User: The target is a NitT/TauT family transport system ATP-binding protein from Actinomycetota.

Target sequence: MSESTNARLTTSAHDSPPNAFVVRNLSKVFTGKTQVHALDDVNLDFQEGSFTCILGPSGCGKSTLLRIIGELETATAGEVEINLAAKKIPRSAFVFQEHGVFPWFNVLDNVAFGEQMADVPRKQRHEHAQRWINEVGLSGFENAYPHQLSGGMRQRISIARAFATGSPSLLMDEPLGALDAQTRTLMQEQLVQLWEAERKTVILVTHAIEEAMLLGDQIVIMSARPGRVKEILPVPFARPRKIEIEASPEFAQMKQSIWESLRDEVQTSLGFA

Starting minibinder: MTEREWIRRLLALFRREIREFERFLVELEAGAPKYSFVKTEGDRAEWRRNFQNNILVFRHEYREVARR

Computed backbone of the complex, before any changes:
């Protein structure tokens, strides 16, 4: 039947982990004054406990696909099967590029919100939230409100809250895109470590090839709009991953190959094929 | 507390949070003084998308809990 362990803990090739999300024949057309064919016949499987990164040219429908998978947007045709269960918490926690913090809560209450929904007593949920606040480098800011913080700090609140919620899956739309370069690198390292310690099902949309290779078990390359699956690539680097793999020749070779595939899609959409 | 009572409390929480985000969105667009820290149209757009995304998520979660 299905594999009950996450991919990192499985040493056998006999069984694959069950799929957390199954996307079949998925299409999306936005209708309005201008009709936009965002996605065309997308077919994808996302195994439980896997980390999948989605790359593609600007406007290819990456965020639309993520929102449909997360049930925030409806498909025009096809379907998404979700094989995740949760009782008092959402099946998926979202991290958007535009932070998502609650302006009326301080940092501590923002991060503890998922456990508030689960009716966890205030003292206990604050103790749990404190650990996540420390993990994202916001120690000392627990009583601050979002308007008192930088955009990068607000994004770290959103990431901490998503992990603290305890959902079986995380859906992230360019979660590190608003961070400066130094903070971005730190958060990439932290995200790798957090995921290695607690293997959730992750789908992450990014434009950053290096980020996808550092974080993902597999990379999905989307075509230019209407978005189709162009390639699905396994990421060959061993877990646990360290930032140092970015200096290896193998990393450079894969990065170049992905860059060329993405460049071909941009050239095709502009008519240079 | 019963599961039915917990569901009722959670639905009320989501309605309240949605209402707060909708109010904040209206006040942000009107330039209310409490948003004086929003200096550029880029900053305003960022907060607008935050509020819109949260409304979307809370409406989804409301529907999921209401089906129970």
């Amino acid at each position: 039947m299905s594999e009950s362990t996450n991919a990192r803990l499985t040493t056998s090739a006999h069984d694959s982990p069950p799929n957390a999300f199954v996307v079949r024949n998925l299409s999306k057309v936005f209708t309005g004054k201008t009709q936009v064919h965002a996605l065309d016949d997308v077919n994808l499987d996302f195994q439980e406990g896997s980390f999948t990164c989605i790359l593609g040219p600007s406007g290819c429908g990456k965020s639309t696909l993520l929102r449909i998978i997360g049930e925030l947007e409806t498909a025009t045709a096809g379907e998404v099967e979700i094989n995740l269960a949760a009782k008092k918490i959402p099946r998926s926690a979202f991290v958007f590029q535009e932070h998502g913090v609650f302006p009326w809560f301080n940092v501590l209450d923002n991060v503890a919100f998922g456990e508030q929904m689960a009716d966890v007593p205030r003292k206990q949920r604050h103790e749990h939230a404190q650990r996540w606040i420390n993990e994202v480098g916001l120690s000392g800011f627990e009583n601050a409100y979002p308007h008192q913080l930088s955009g990068g700090m607000r994004q770290r609140i959103s990431i901490a809250r998503a992990f603290a919620t305890g959902s079986p899956s995380l859906l992230m739309d360019e979660p590190l895109g608003a961070l400066d370069a130094q903070t971005r690198t730190l958060m990439q390292e932290q995200l790798v470590q957090l995921w290695e310690a607690e293997r959730k099902t992750v789908i992450l949309v990014t434009h950053a090839i290096e980020e996808a290779m550092l974080l993902g078990d597999q990379i999905v390359i989307m075509s230019a709009r209407p978005g189709r699956v162009k390639e699905i690539l396994p990421v060959p680097f061993a877990r646990p991953r360290k930032i140092e793999i970015e200096a290896s020749p193998e990393f450079a070779q894969m990065k170049q190959s992905i860059w060329e595939s993405l460049r071909d899609e941009v050239q095709t959409s502009l008519g240079f094929a | 507390m019963t599961e039915r009572e917990w569901i009722r409390r959670l639905l009320a929480l989501f309605r309240r949070e949605i209402r707060e985000f909708e109010r904040f969105l209206v006040e942000l667009e009107a330039g209310a003084p409490k948003y004086s820290f929003v200096k550029t149209e880029g900053d305003r757009a960022e907060w607008r998308r935050n509020f819109q995304n949260n409304i979307l998520v809370f409406r989804h979660e409301y529907r999921e809990v209401a089906r129970r």

All structures and binding outcomes here are computed, not measured.

The first step is Phe24Ala. Which way does binding move?

Expert: Upward: predicted binding improves greatly. Phe24, in the binder's first helix, lies against target Pro103 and Trp104. Alanine keeps only the Trp104 contact, while binder Val57 gains one with target Phe94. The ring may be too bulky for the binder to settle well here. Phe24Ala becomes the running best.

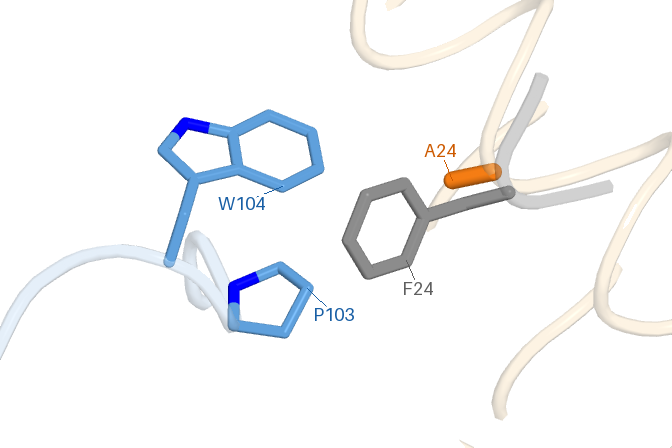
Phe24Ala beside target Pro103 and Trp104, with the old side chain gray, the new one orange and target residues blue. Only one of the repeated predictions is pictured each time, with dashes for its possible hydrogen bonds; only those that persist from model to model count as bonds in the text.

User: Does Asn54Ala raise binding?

Expert: It doesn't; it lowers predicted binding. Asn54, in the binder's second helix, hydrogen-bonds to the backbone of target Gly100 and touches Phe102. Alanine makes no lasting contact, probably because it is too short to reach. The edit is dropped.

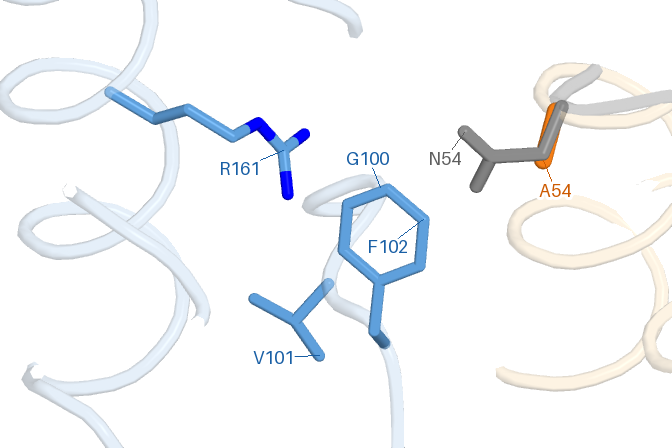
Asn54Ala with target Gly100, Val101, Phe102 and Arg161.

User: Is Phe21Arg an upgrade over the running best?

Expert: No, it's a large predicted downgrade. Both side chains reach from the first helix to target Phe102 and Trp104, but arginine brings a charge to an aromatic patch, where shedding its surrounding water is likely costly. The binder keeps Phe21.

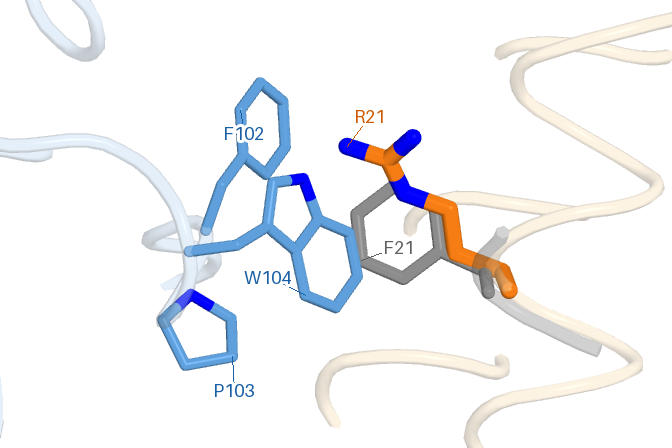
Phe21Arg with target Phe102, Pro103 and Trp104.

User: In which direction does His60Asn take binding?

Expert: Downward: modelled binding deteriorates, so His60 stays. Either residue at this second-helix position touches target Glu71 and Leu72, and the contacts don't explain the loss.

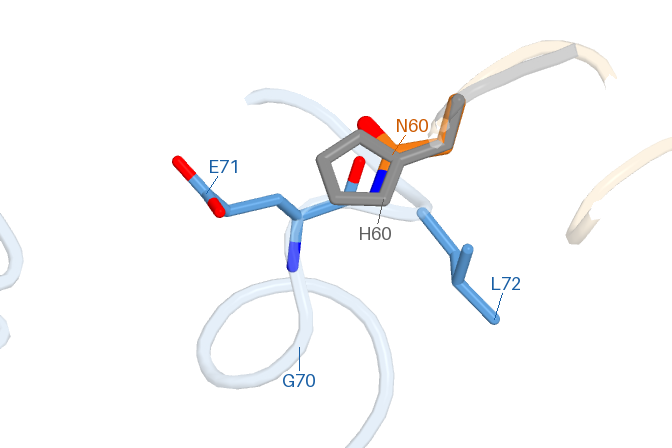
His60Asn with target Gly70, Glu71 and Leu72.

User: Do Leu13Val and Phe37Tyr together raise binding?

Expert: They don't; predicted binding is about flat. In the first helix, Leu13 touches target Phe113 and Met117, while the shorter valine reaches only Met117. In the binder's loop, tyrosine rests against target His147 as Phe37 does. Both edits preserve much of the original chemistry, which may be why little changes. Neither is kept.

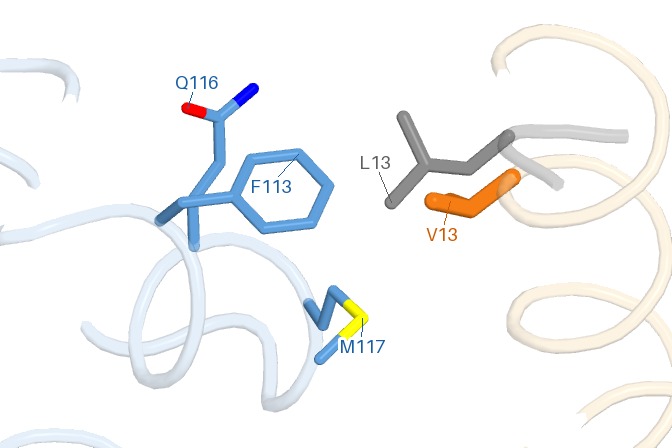
Leu13Val with target Phe113, Gln116 and Met117.

User: Is Phe58Ser an upgrade?

Expert: No, it's predicted to be a severe downgrade. Phe58, in the second helix, nestles against target Phe102 and Phe113, whereas the small, polar serine holds no stable contact. New interactions elsewhere, including a salt bridge from binder Arg67 to target Glu71, apparently cannot replace that hydrophobic cover. The edit is discarded.

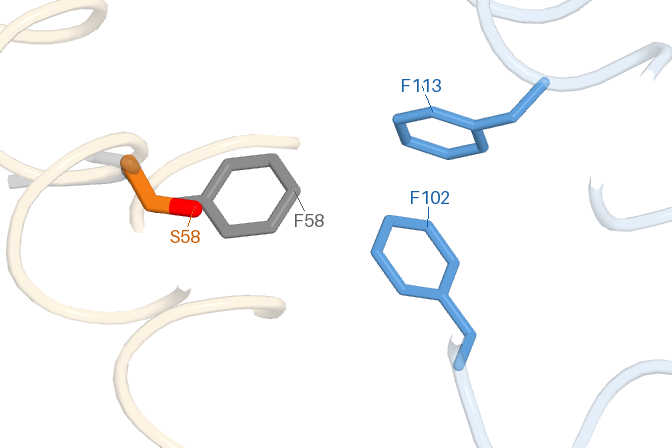
Phe58Ser with target Phe102 and Phe113.

User: Which way does binding go with Leu13Ser?

Expert: Neither way: computed binding is about the same. Like valine, serine loses target Phe113 and keeps Met117, while binder Glu46 and Asn50 gain hydrogen bonds to target His99. Position 13 seems not to need a large hydrophobic side chain. The running best is unchanged.

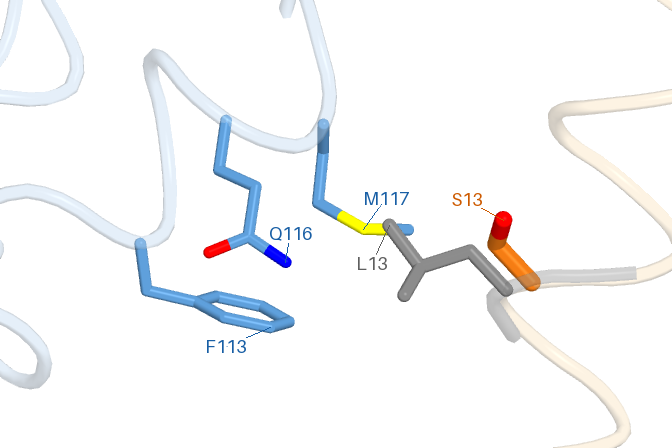
Leu13Ser with target Phe113, Gln116 and Met117.

User: Does the step combining Asn54Met and Phe58Leu raise binding?

Expert: It does, according to the predictions. Methionine gives up asparagine's hydrogen bond to the target Gly100 backbone but lies against Gly100 and Phe102. Leucine keeps phenylalanine's contact with target Phe113 and loses Phe102. The first helix also engages more: binder Leu13, Glu17 and Phe21 gain contacts with target Gln116, Phe102 and Pro103, respectively.

Two nonpolar side chains a helical turn apart may fit this aromatic surface better together, but neither edit can be credited alone. Both join Phe24Ala in the running best.

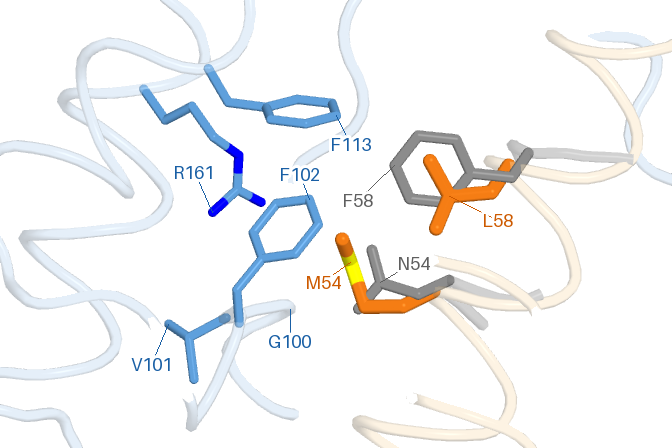
Asn54Met and Phe58Leu with target Gly100, Phe102 and Phe113.

User: Is Glu20Tyr with Asn50Leu an upgrade on that?

Expert: No, it's a large downgrade in predicted binding. Position 20, in the first helix, touches target Trp104 either way. Asn50, in the second, hydrogen-bonds to the backbone of target Gly100 and Val101. Leucine's side chain cannot form those bonds and meets target Glu98 and His99 instead, while binder Trp47 loses target Val101. The missing bonds are a plausible cause, though this step doesn't separate the edits. Both are dropped.

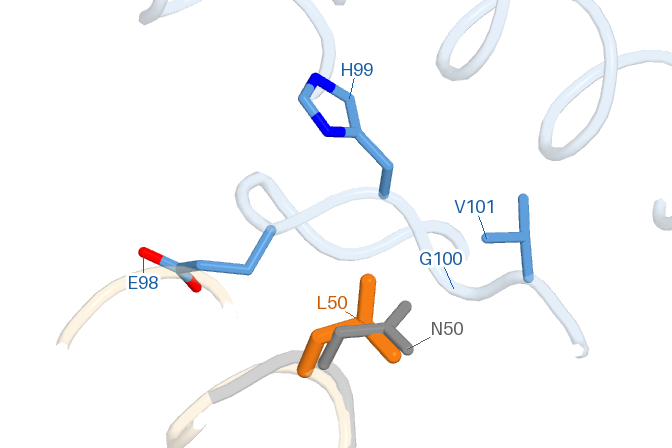
Asn50Leu with target Glu98, His99, Gly100 and Val101.

User: Where do Asn53Met and Leu58Gly send binding?

Expert: Downward: binding is expected to weaken. In the second helix, methionine keeps Asn53's contact with target Phe96 but loses its hydrogen bond to target Arg67. Glycine gives up Leu58's contact with target Phe113 and generally destabilizes helices. Either edit could be responsible, and neither is carried forward.

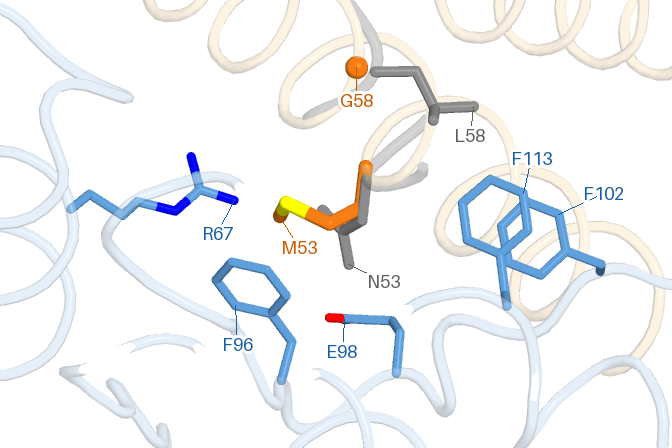
Asn53Met and Leu58Gly with target Arg67, Phe96, Phe102 and Phe113.

User: Does Phe14Leu raise binding?

Expert: It doesn't; modelled binding is essentially level. Phe14, in the first helix, leans on target Met117, which leucine only grazes. Binder Leu13 picks up Met117 and binder Glu17 reaches target Phe113, perhaps compensating. The running best retains Phe14.

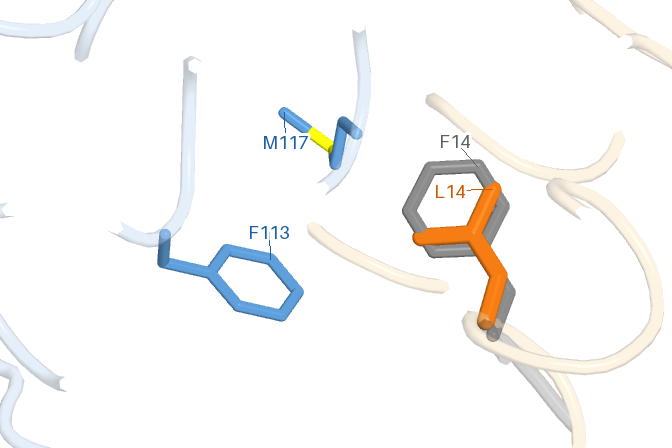
Phe14Leu with target Phe113 and Met117.

User: Are Phe37Arg and Arg49Asp together an upgrade?

Expert: No, they're a predicted downgrade. Arginine in the binder's loop loses Phe37's contact with target His147. Position 49, in the second helix, still touches target Glu98, but now sets a negative charge beside it in place of a positive one. Binder Glu46 also comes close to that glutamate. Lost ring contact, charge repulsion or both may be the cause. The pair is set aside.

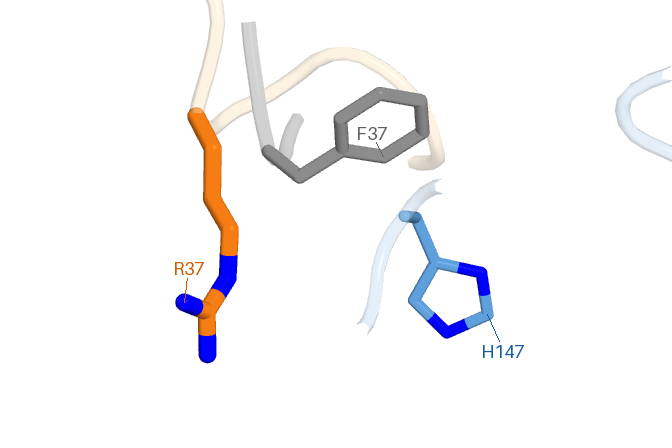
Phe37Arg with target His147.

User: How does binding shift with Asn50Phe?

Expert: Downward: predicted binding deteriorates sharply. The ring touches target Phe96, Gly100, Val101 and Phe102, but asparagine's hydrogen bonds to the target backbone vanish. Binder Trp6 also loses its hydrogen bond to the backbone of target Met117. This single edit agrees with the step containing Asn50Leu, suggesting that broader nonpolar contact cannot replace the bonds at position 50. Asn50 stays.

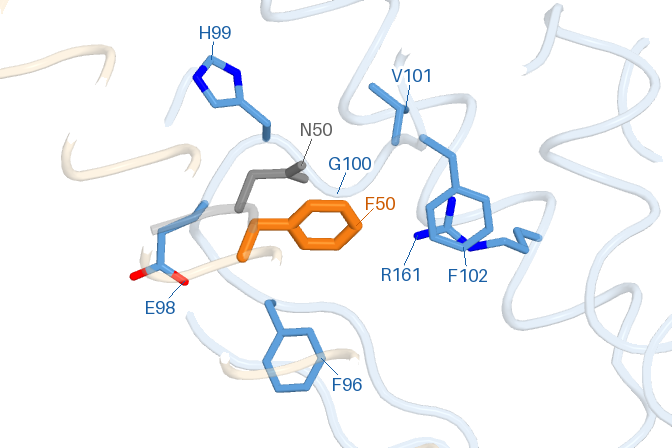
Asn50Phe with target Phe96, Gly100, Val101 and Phe102.

User: Do Arg9Tyr and Ala24Met raise binding?

Expert: They don't; they lower it in the prediction. Arg9, in the first helix, forms a salt bridge with target Asp119. Tyrosine still touches Asp119 and hydrogen-bonds to the backbone of target Gln116, but the charge pairing is gone. Methionine adds target Pro103 to alanine's Trp104 contact, much like the original Phe24. Renewed crowding or the lost salt bridge could explain the decline. Neither edit is kept.

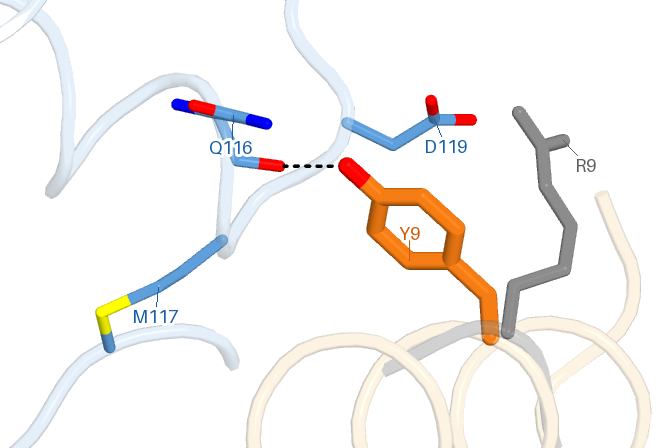
Arg9Tyr with target Gln116, Met117 and Asp119.

User: Which design is best overall?

Expert: The one carrying Phe24Ala, Asn54Met and Phe58Leu. It is predicted to bind far better than the start, and its interface is modelled with confidence.

Its sequence: MTEREWIRRLLALFRREIREFERALVELEAGAPKYSFVKTEGDRAEWRRNFQNMILVLRHEYREVARR

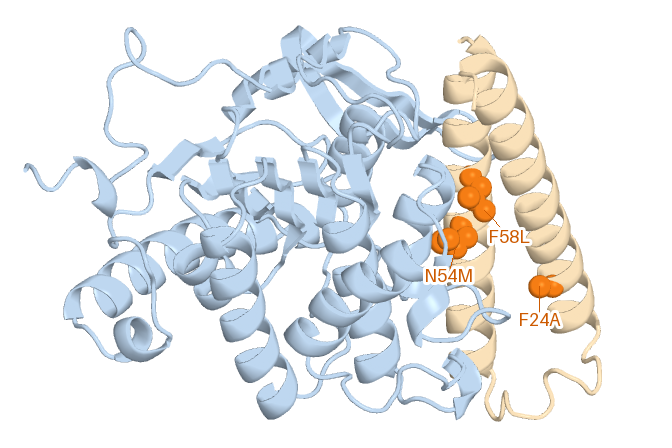
The whole complex, with the target pale blue, the binder pale orange and the side chains changed by Phe24Ala, Asn54Met and Phe58Leu as orange spheres.

User: What does this target want from a binder?

Expert: The predictions favor nonpolar cover for target Phe102, Pro103, Trp104 and Phe113, supplied by binder Phe21 and the Met54 and Leu58 pair, with a small residue at position 24. They also favor binder Asn50, bonded to the backbone of target Gly100 and Val101, and histidine over asparagine at 60. Support for binder Arg9, Phe37, Arg49 and Asn53 is less certain, coming only from paired edits, while positions 13 and 14 tolerate the smaller residues tried.

They argue against bulk at binder position 24, arginine at 21, hydrophobic replacements at 50, side chains too short to reach the target at 54 or 58, and possibly negative charge near target Glu98.